Shaping a nanobody against a bacterial HicB family protein

Our target was a bacterial HicB family protein, with this sequence: MNTMEYKEYVAKIEYDPEIKLFCGTVINATPNTFYGASVDELEKELANTIEEYFKFCSEKGLKPKKPEVQSVRS

Our starting binder was this nanobody: QVQLVESGGGLVQAGGSLRLSCAASGFIFAFNAMYWYRQAPGKEREWVAAINAFGTKTEYADSVKGRFTISRDNAKNTVYLQMNSLKPEDTAVYYCYVRLDGKYWGQGTQVTVSA

This is the structural model for those sequences.
Amino acid sequence: MNTMEYKEYVAKIEYDPEIKLFCGTVINATPNTFYGASVDELEKELANTIEEYFKFCSEKGLKPKKPEVQSVRS
Amino acid sequence: QVQLVESGGGLVQAGGSLRLSCAASGFIFAFNAMYWYRQAPGKEREWVAAINAFGTKTEYADSVKGRFTISRDNAKNTVYLQMNSLKPEDTAVYYCYVRLDGKYWGQGTQVTVSA
């Protein structure tokens, strides 16, 4: 299982052979997608993605969507 | 429905420039990384460039570094590829791409670079 977490937002990590980079997709809230060449880069990109999402919501007067617990069998 | 529509391709002499555009709809453009690919006749599709959702990070294939620039305008839901110093080897159909719950491709725009 290839996942990362930032402030309870969980991203699934998949290698994309066509781009030859790892791609991340937030799966327990509104999708945000990012990419990176290493685990360290992906962790930075996830954090940046979620912080920019918070900034976007604040600028629009919206509350960020709360991350939900992911269930394999729900 | 997710739609990606590329434009700006054409015929240009080596050393010339073109700017490609990709108009996006059917998803929240500002939350998602965007990509350019290309495919020459008889060759596998290859990645060209990527830009993160906020336009703060870019990546390029080695073959285009220093010549191509990816950019985006989130107010217009558009991603761009500025192609400078074009070479005959850059001749291909250029595709816009986004990864969401699935993989979504535009129909492509032809770029032809003559010697």
């Amino acid at each position: 299982m290839n996942t990362m977490e930032y402030k309870e937002y969980v991203a699934k990590i998949e290698y994309d052979p066509e781009i030859k980079l790892f791609c991340g997709t937030v799966i327990n809230a509104t999708p945000n997608t990012f990419y990176g060449a290493s685990v360290d880069e992906l962790e930075k990109e996830l954090a940046n993605t979620i912080e920019e999402y918070f900034k976007f919501c604040s600028e629009k007067g919206l509350k960020p969507k709360k991350p939900e617990v992911q269930s394999v069998r729900s | 429905q997710v739609q990606l529509v590329e434009s700006g391709g054409g015929l240009v002499q080596a050393g010339g420039s073109l700017r490609l555009s990709c108009a996006a709809s059917g998803f929240i453009f500002a939350f998602n990384a965007m990509y350019w690919y290309r495919q020459a006749p008889g060759k596998e599709r290859e990645w060209v460039a990527a830009i993160n959702a906020f336009g703060t990070k870019t990546e390029y294939a080695d073959s285009v570094k220093g010549r191509f620039t990816i950019s985006r305008d989130n107010a217009k839901n558009t991603v761009y590829l500025q192609m400078n110093s074009l070479k005959p080897e850059d001749t291909a159909v250029y595709y816009c791409y986004v990864r969401l719950d699935g993989k979504y491709w535009g129909q492509g725009t032809q770029v032809t670079v003559s010697a």

Residues are numbered sequentially along each chain, with no antibody numbering scheme. Every structure and outcome here was computed rather than measured.

Let's look at the site. It centred on the target's strand from T33 to G36, flanked by E14, D16, C23 and the loop residues E18 and I19 on one side, and by a helix bearing E41, E45, E52, Y53 and F56 on the other. The binder's CDR1 hydrogen-bonded to target T33, CDR2 gathered around target Y35, and R99 in CDR3 paired with target E14. Both chains began with an N32 and a Y35, so keep an eye on whose is whose. Replacements are always in the binder, and each step was compared with the best design so far, the template.

Step 1. Binding under N52->R, F54->Y and K57->H, all in CDR2, was predicted to be impaired. R52 formed salt bridges with target E41 and E45, and Y54 hydrogen-bonded to target N32. But H57 gave up the lysine's packing and its bridge to E41, and binder A33 lost its backbone pairing with target T33. The losses apparently outweighed the gains.

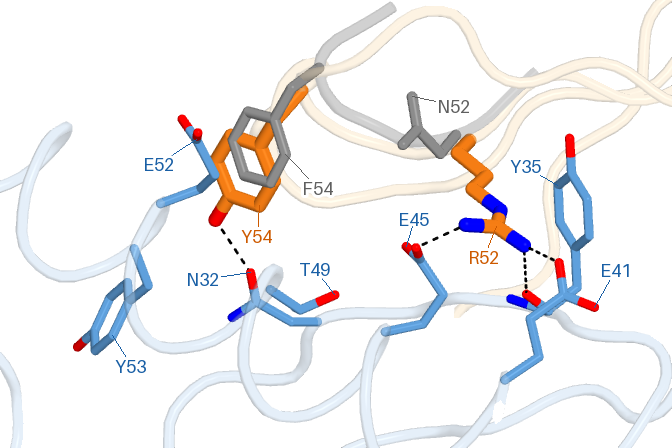
N52->R and F54->Y near target N32, E41, E45 and E52, with old side chains in gray, new ones in orange and target residues in blue. Throughout, dashed lines are the polar contacts of just the one model drawn; the description keeps to bonds found in a majority of the models.

Step 2. Under the I28->T and K57->T variant, interaction with the target was computed to be disfavoured. I28 in CDR1 had only grazed target T30, and T28 made no lasting contact. T57 hydrogen-bonded to target E45, but a short, neutral side chain could not replace the salt bridge to E41, which was probably the greater loss.

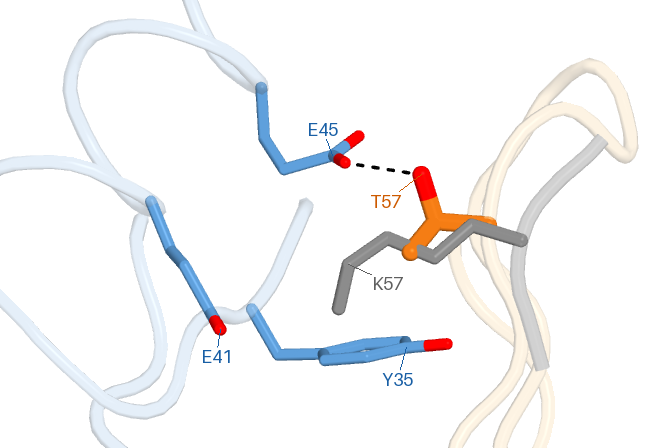
K57->T beside target Y35, E41 and E45.

Step 3. Once A33->S, K57->V and R99->K were made, the binder was expected to grip far more loosely than the template. No reliable pose emerged, so we had no new contacts to read. The replacements had touched the CDR1 link to target T33 and the salt bridges to target E41 and E14 all at once.

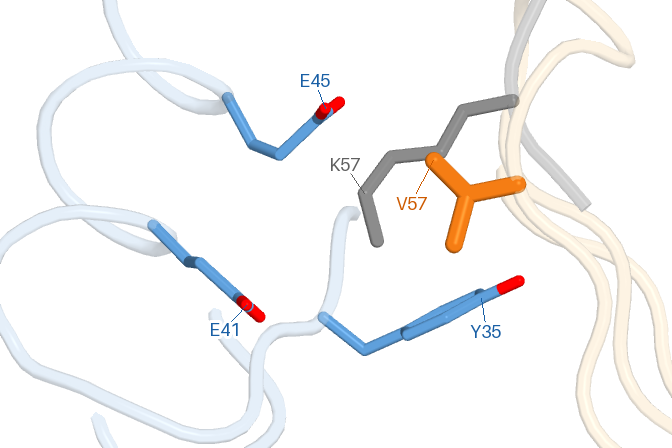
K57->V with target Y35, E41 and E45.

Step 4. Binding under Y35->K and F54->H was predicted to be greatly impaired, and the model could not place the binder with confidence. The binder's Y35 had rested against the target's Y35, and F54 against target E52. Making both more polar may have cost useful packing.

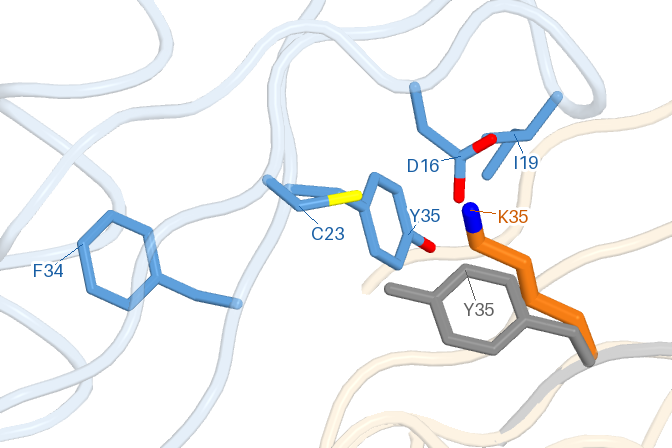
Y35->K laid onto the template's pose, near target D16, I19 and Y35.

Step 5. Under the A33->N, E59->A and Y97->L variant, the modelled interaction was disfavoured. Much looked promising: N33 packed along target T33 to Y35, A59 removed a negative charge near target E41, and binder Y37 and K103 picked up target E18. Position 97 stayed out of steady contact. Binder N32 lost its hydrogen bond to target T33, as did A33's backbone pairing, but the contacts did not clearly explain the result.

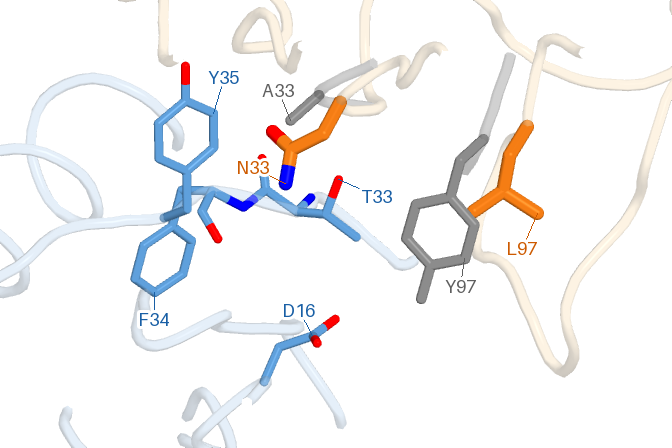
A33->N and Y97->L with target D16, T33, F34 and Y35.

Step 6. Once A33->L and K57->H were made, the predicted grip was much looser than the template's, with no trustworthy pose. H57 had still allowed a pose in step 1, so suspicion fell on leucine, which may have fitted poorly against the target strand. It was never tested alone.

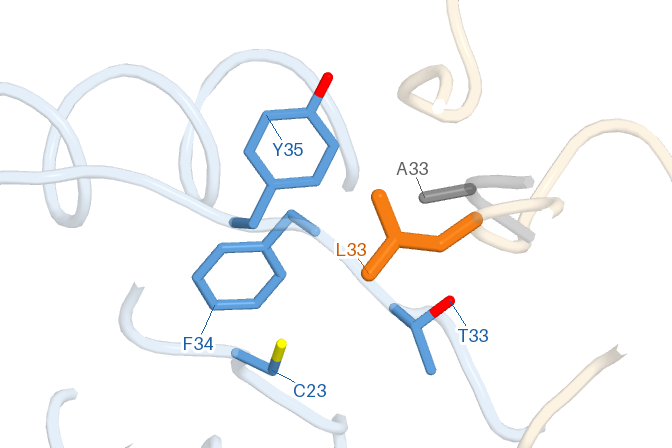
A33->L beside target C23, T33, F34 and Y35.

Step 7. Binding under Y35->R, Y97->F and R99->S was computed to be impaired. R35 bridged to target D16 and still lay against target Y35, while F97 made no steady contact. S99, however, lost the arginine's bridge to target E14 and its packing on C23. A positive charge in a new place did not seem to make up for that.

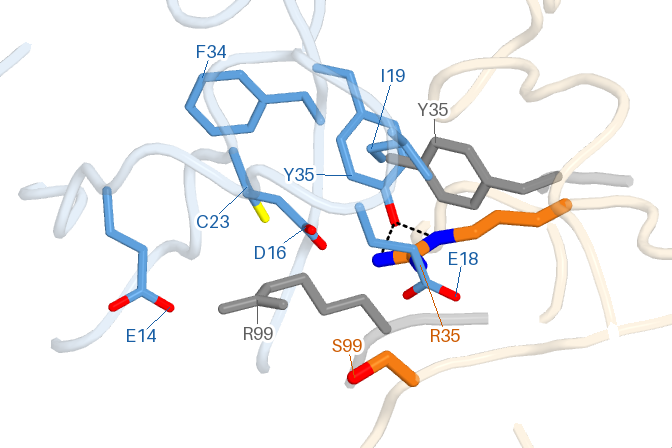
Y35->R and R99->S among target E14, D16, C23 and Y35.

Step 8. Under the K57->V and R99->K variant, interaction was predicted to be disfavoured. V57 kept its backbone hydrogen bond to target Y35 but lost E41 and E45, and K99 held target E14 but left C23. Notice that this was step 3 without A33->S. The setback was smaller and a pose survived, so serine at 33 had evidently added to the damage.

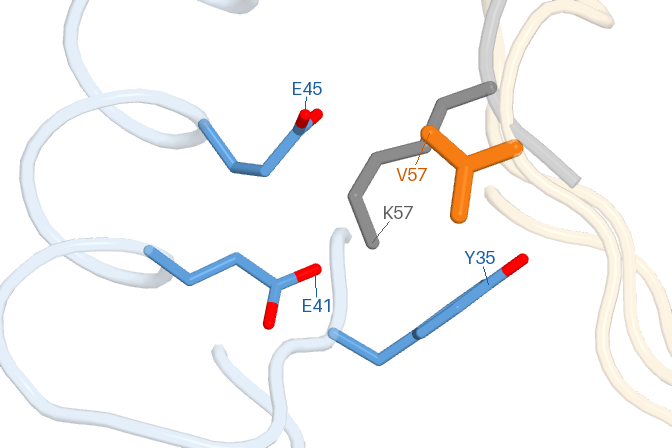
K57->V facing target Y35, E41 and E45.

Step 9. Once I51->V, E59->S and Y97->R were made, the binder was expected to grip more tightly than the template. E59 had sat close to the like charge of target E41; S59 removed that repulsion and hydrogen-bonded to target Y35. R97 brought a positive charge to the fringe of target D16, while position 51 only brushed target Y35 before and after. Serine offered the clearest explanation, though nothing isolated it. All three were carried forward as the new template.

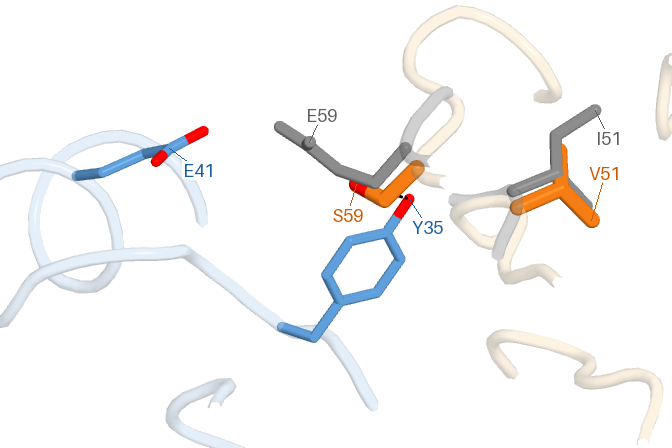
E59->S and I51->V near target Y35 and E41.

Step 10. Binding under V51->I, K57->V and R99->K was predicted to be severely impaired. Position 51 remained peripheral. V57 lost the bridge to target E41, and K99 lost those that R99 made to target E14 and D16 in this template. R97 found target E18, but that apparently could not compensate.

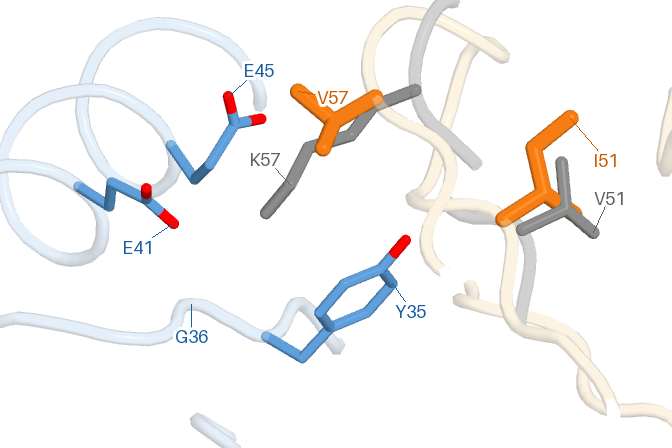
K57->V and V51->I with target Y35, G36, E41 and E45.

Step 11. Under the A33->Q, A50->Y and F54->R variant, the computed interaction was strongly disfavoured, and no dependable pose was found. Both alanines had lain against target Y35, so enlarging them together may have crowded it. The phenylalanine that packed on target T49 and E52 was gone as well.

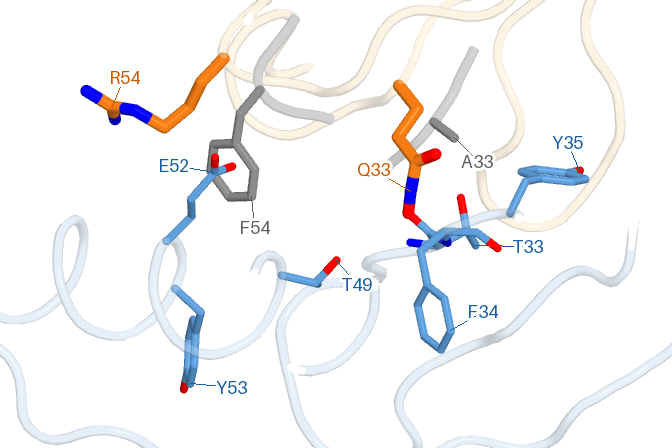
A33->Q and F54->R near target T33, Y35, T49 and E52.

Step 12. Once I28->S, F31->Y and N52->R were made, the modelled grip was looser than the template's. S28 stayed marginal, Y31 kept the phenylalanine's contacts with target T30, N32, Y53 and F56, and R52 bridged to target E45. Binder K57 lost some of its hold on target Y35. As in step 1, arginine at 52 came with a new salt bridge but no net benefit, and the contacts left the reason unclear.

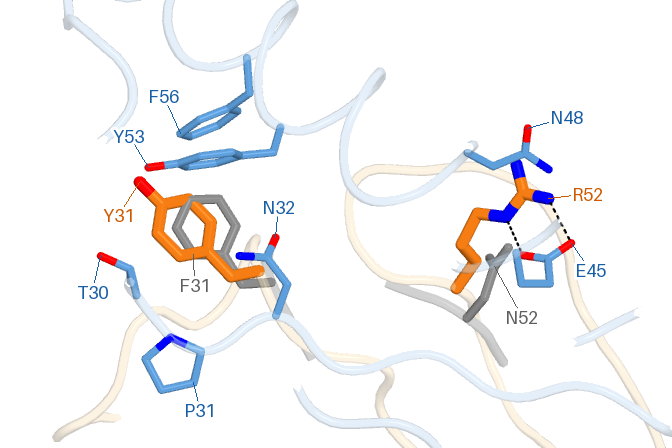
F31->Y and N52->R with target N32, E45, Y53 and F56.

Step 13. Binding under N32->Q and A33->I, both in CDR1, was predicted to be improved. The longer Q32 kept the hydrogen bond to target T33 and also reached the backbone of target P31. I33 gave up alanine's backbone-to-backbone pairing but packed across target T33, F34 and Y35, and binder Y37 and K103 engaged target E18. Isoleucine branches closer to the backbone than leucine, which may have suited this strand. The pair joined the template, with the credit shared.

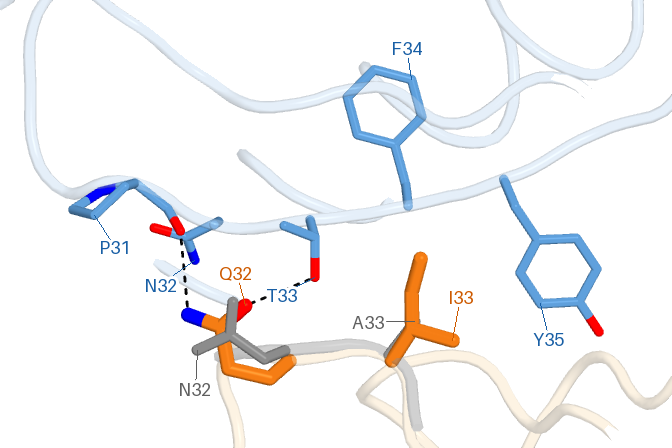
A33->I and N32->Q along target P31 to Y35.

Step 14. Under the Q32->N and S59->E variant, interaction was computed to be heavily disfavoured. These reversions removed the hydrogen bonds from position 32 to target P31 and from 59 to target Y35, and binder A50 lost its contact with that tyrosine too. They also returned a negative charge to an acidic site, probably compounding the loss.

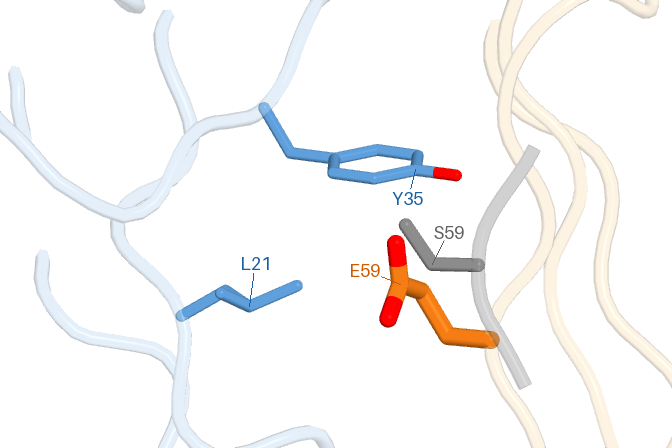
S59->E beside target L21 and Y35.

Step 15. Once I33->S and R99->K were made, the binder was expected to hold on more loosely than the template. S33 hydrogen-bonded to target T33, but of isoleucine's packing it kept only target Y35. K99 traded target E14 for D16, and binder Y37 and K103 lost their polar links to target E18. The thinner cover over the strand plausibly contributed.

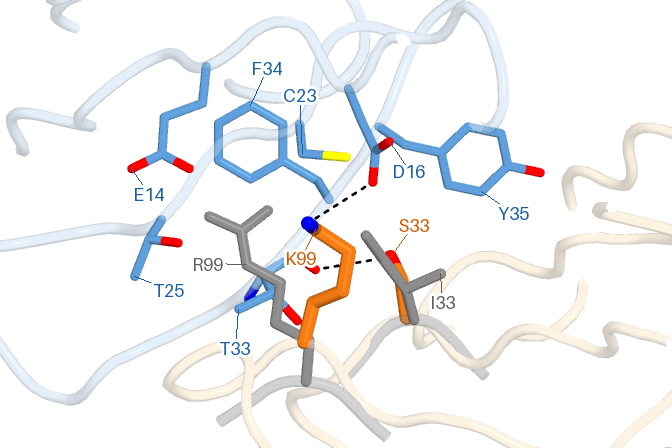
I33->S and R99->K with target E14, D16, T33, F34 and Y35.

Step 16. Binding under F31->K, S59->G and R99->S was predicted to be greatly impaired, with no credible pose. The variant lacked the ring that had nestled against target Y53 and F56, the hydroxyl beside target Y35 and the charge facing target E14. We could not tell which mattered most.

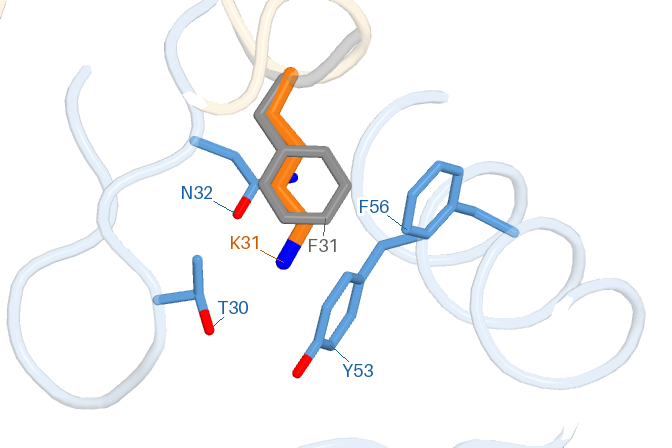
F31->K laid onto the template's pose, among target T30, N32, Y53 and F56.

Step 17. Under the S59->I and R99->W variant, the modelled interaction was strongly disfavoured. I59 packed on target I19, L21 and Y35 but lost serine's hydrogen bonds, and binder A50 came away from that tyrosine. W99 merely skimmed target T33, leaving E14 without its partner. Hydrophobic bulk seemed a poor substitute for those polar contacts.

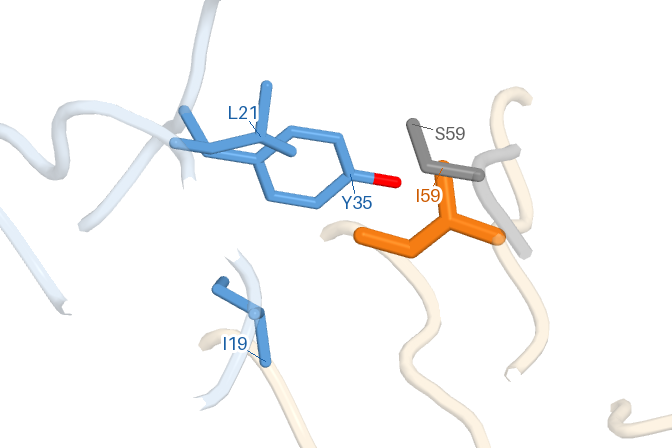
S59->I against target I19, L21 and Y35.

Step 18. Once Q32->N, I33->S and K57->S were made, the predicted grip was far looser than the template's. N32 no longer reached target P31, S33 lost the packing on target T33 and F34, and S57 lost target E41 and E45. Backbone pairing with target T33 returned, but apparently counted for less than those side chains.

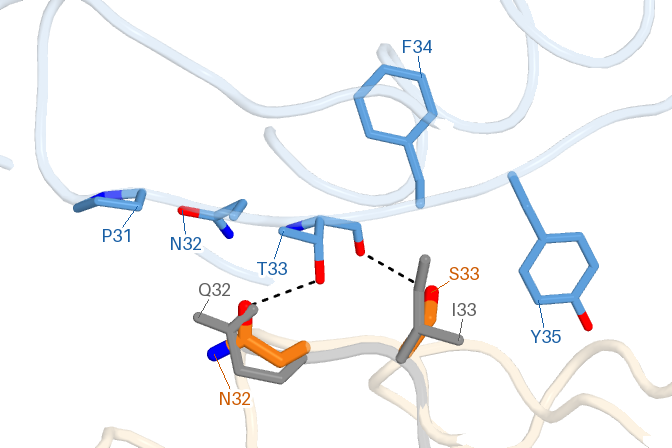
I33->S and Q32->N along target P31 to Y35.

That left the design from step 13 as the best overall. It carried N32->Q, A33->I, I51->V, E59->S and Y97->R, and was predicted to bind far better than the starting nanobody, with a confidently modelled interface.

Its sequence was: QVQLVESGGGLVQAGGSLRLSCAASGFIFAFQIMYWYRQAPGKEREWVAAVNAFGTKTSYADSVKGRFTISRDNAKNTVYLQMNSLKPEDTAVYYCRVRLDGKYWGQGTQVTVSA

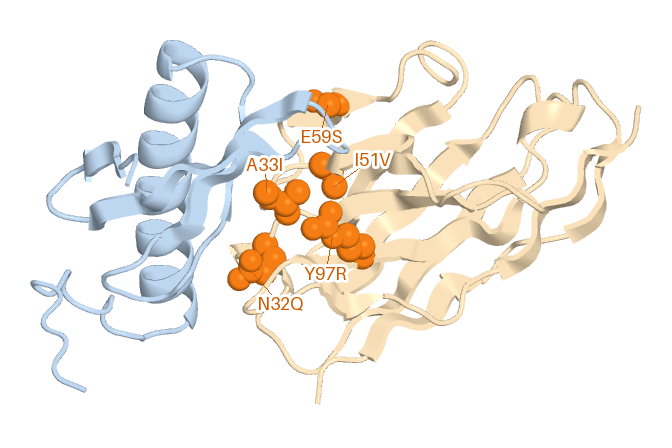
The whole final complex, with the target in pale blue, the binder in pale orange and side chains that differ from the start as orange spheres.

So what did this target want, remembering that replacements always came in groups? Along its central strand, the predictions favoured glutamine at binder position 32, reaching target P31 and T33, and isoleucine at 33, covering T33 to Y35. Around target Y35 they favoured a small A50 and a small, hydrogen-bonding S59. The best design also kept the rings of F31 and F54 against the target helix, and W47 against target I19.

Around that core, the predictions favoured well-placed positive charges: binder K57 for target E41, R99 for E14, R97 for D16 and K103 for E18. Every variant that replaced K57 or R99 fared worse, even with lysine at 99, yet adding arginine at 35 or 52 never came with a gain. The predictions argued against an acid or a bulky hydrophobe at 59, against serine and probably leucine at 33, and against giving up established packing and salt bridges for a new polar contact elsewhere.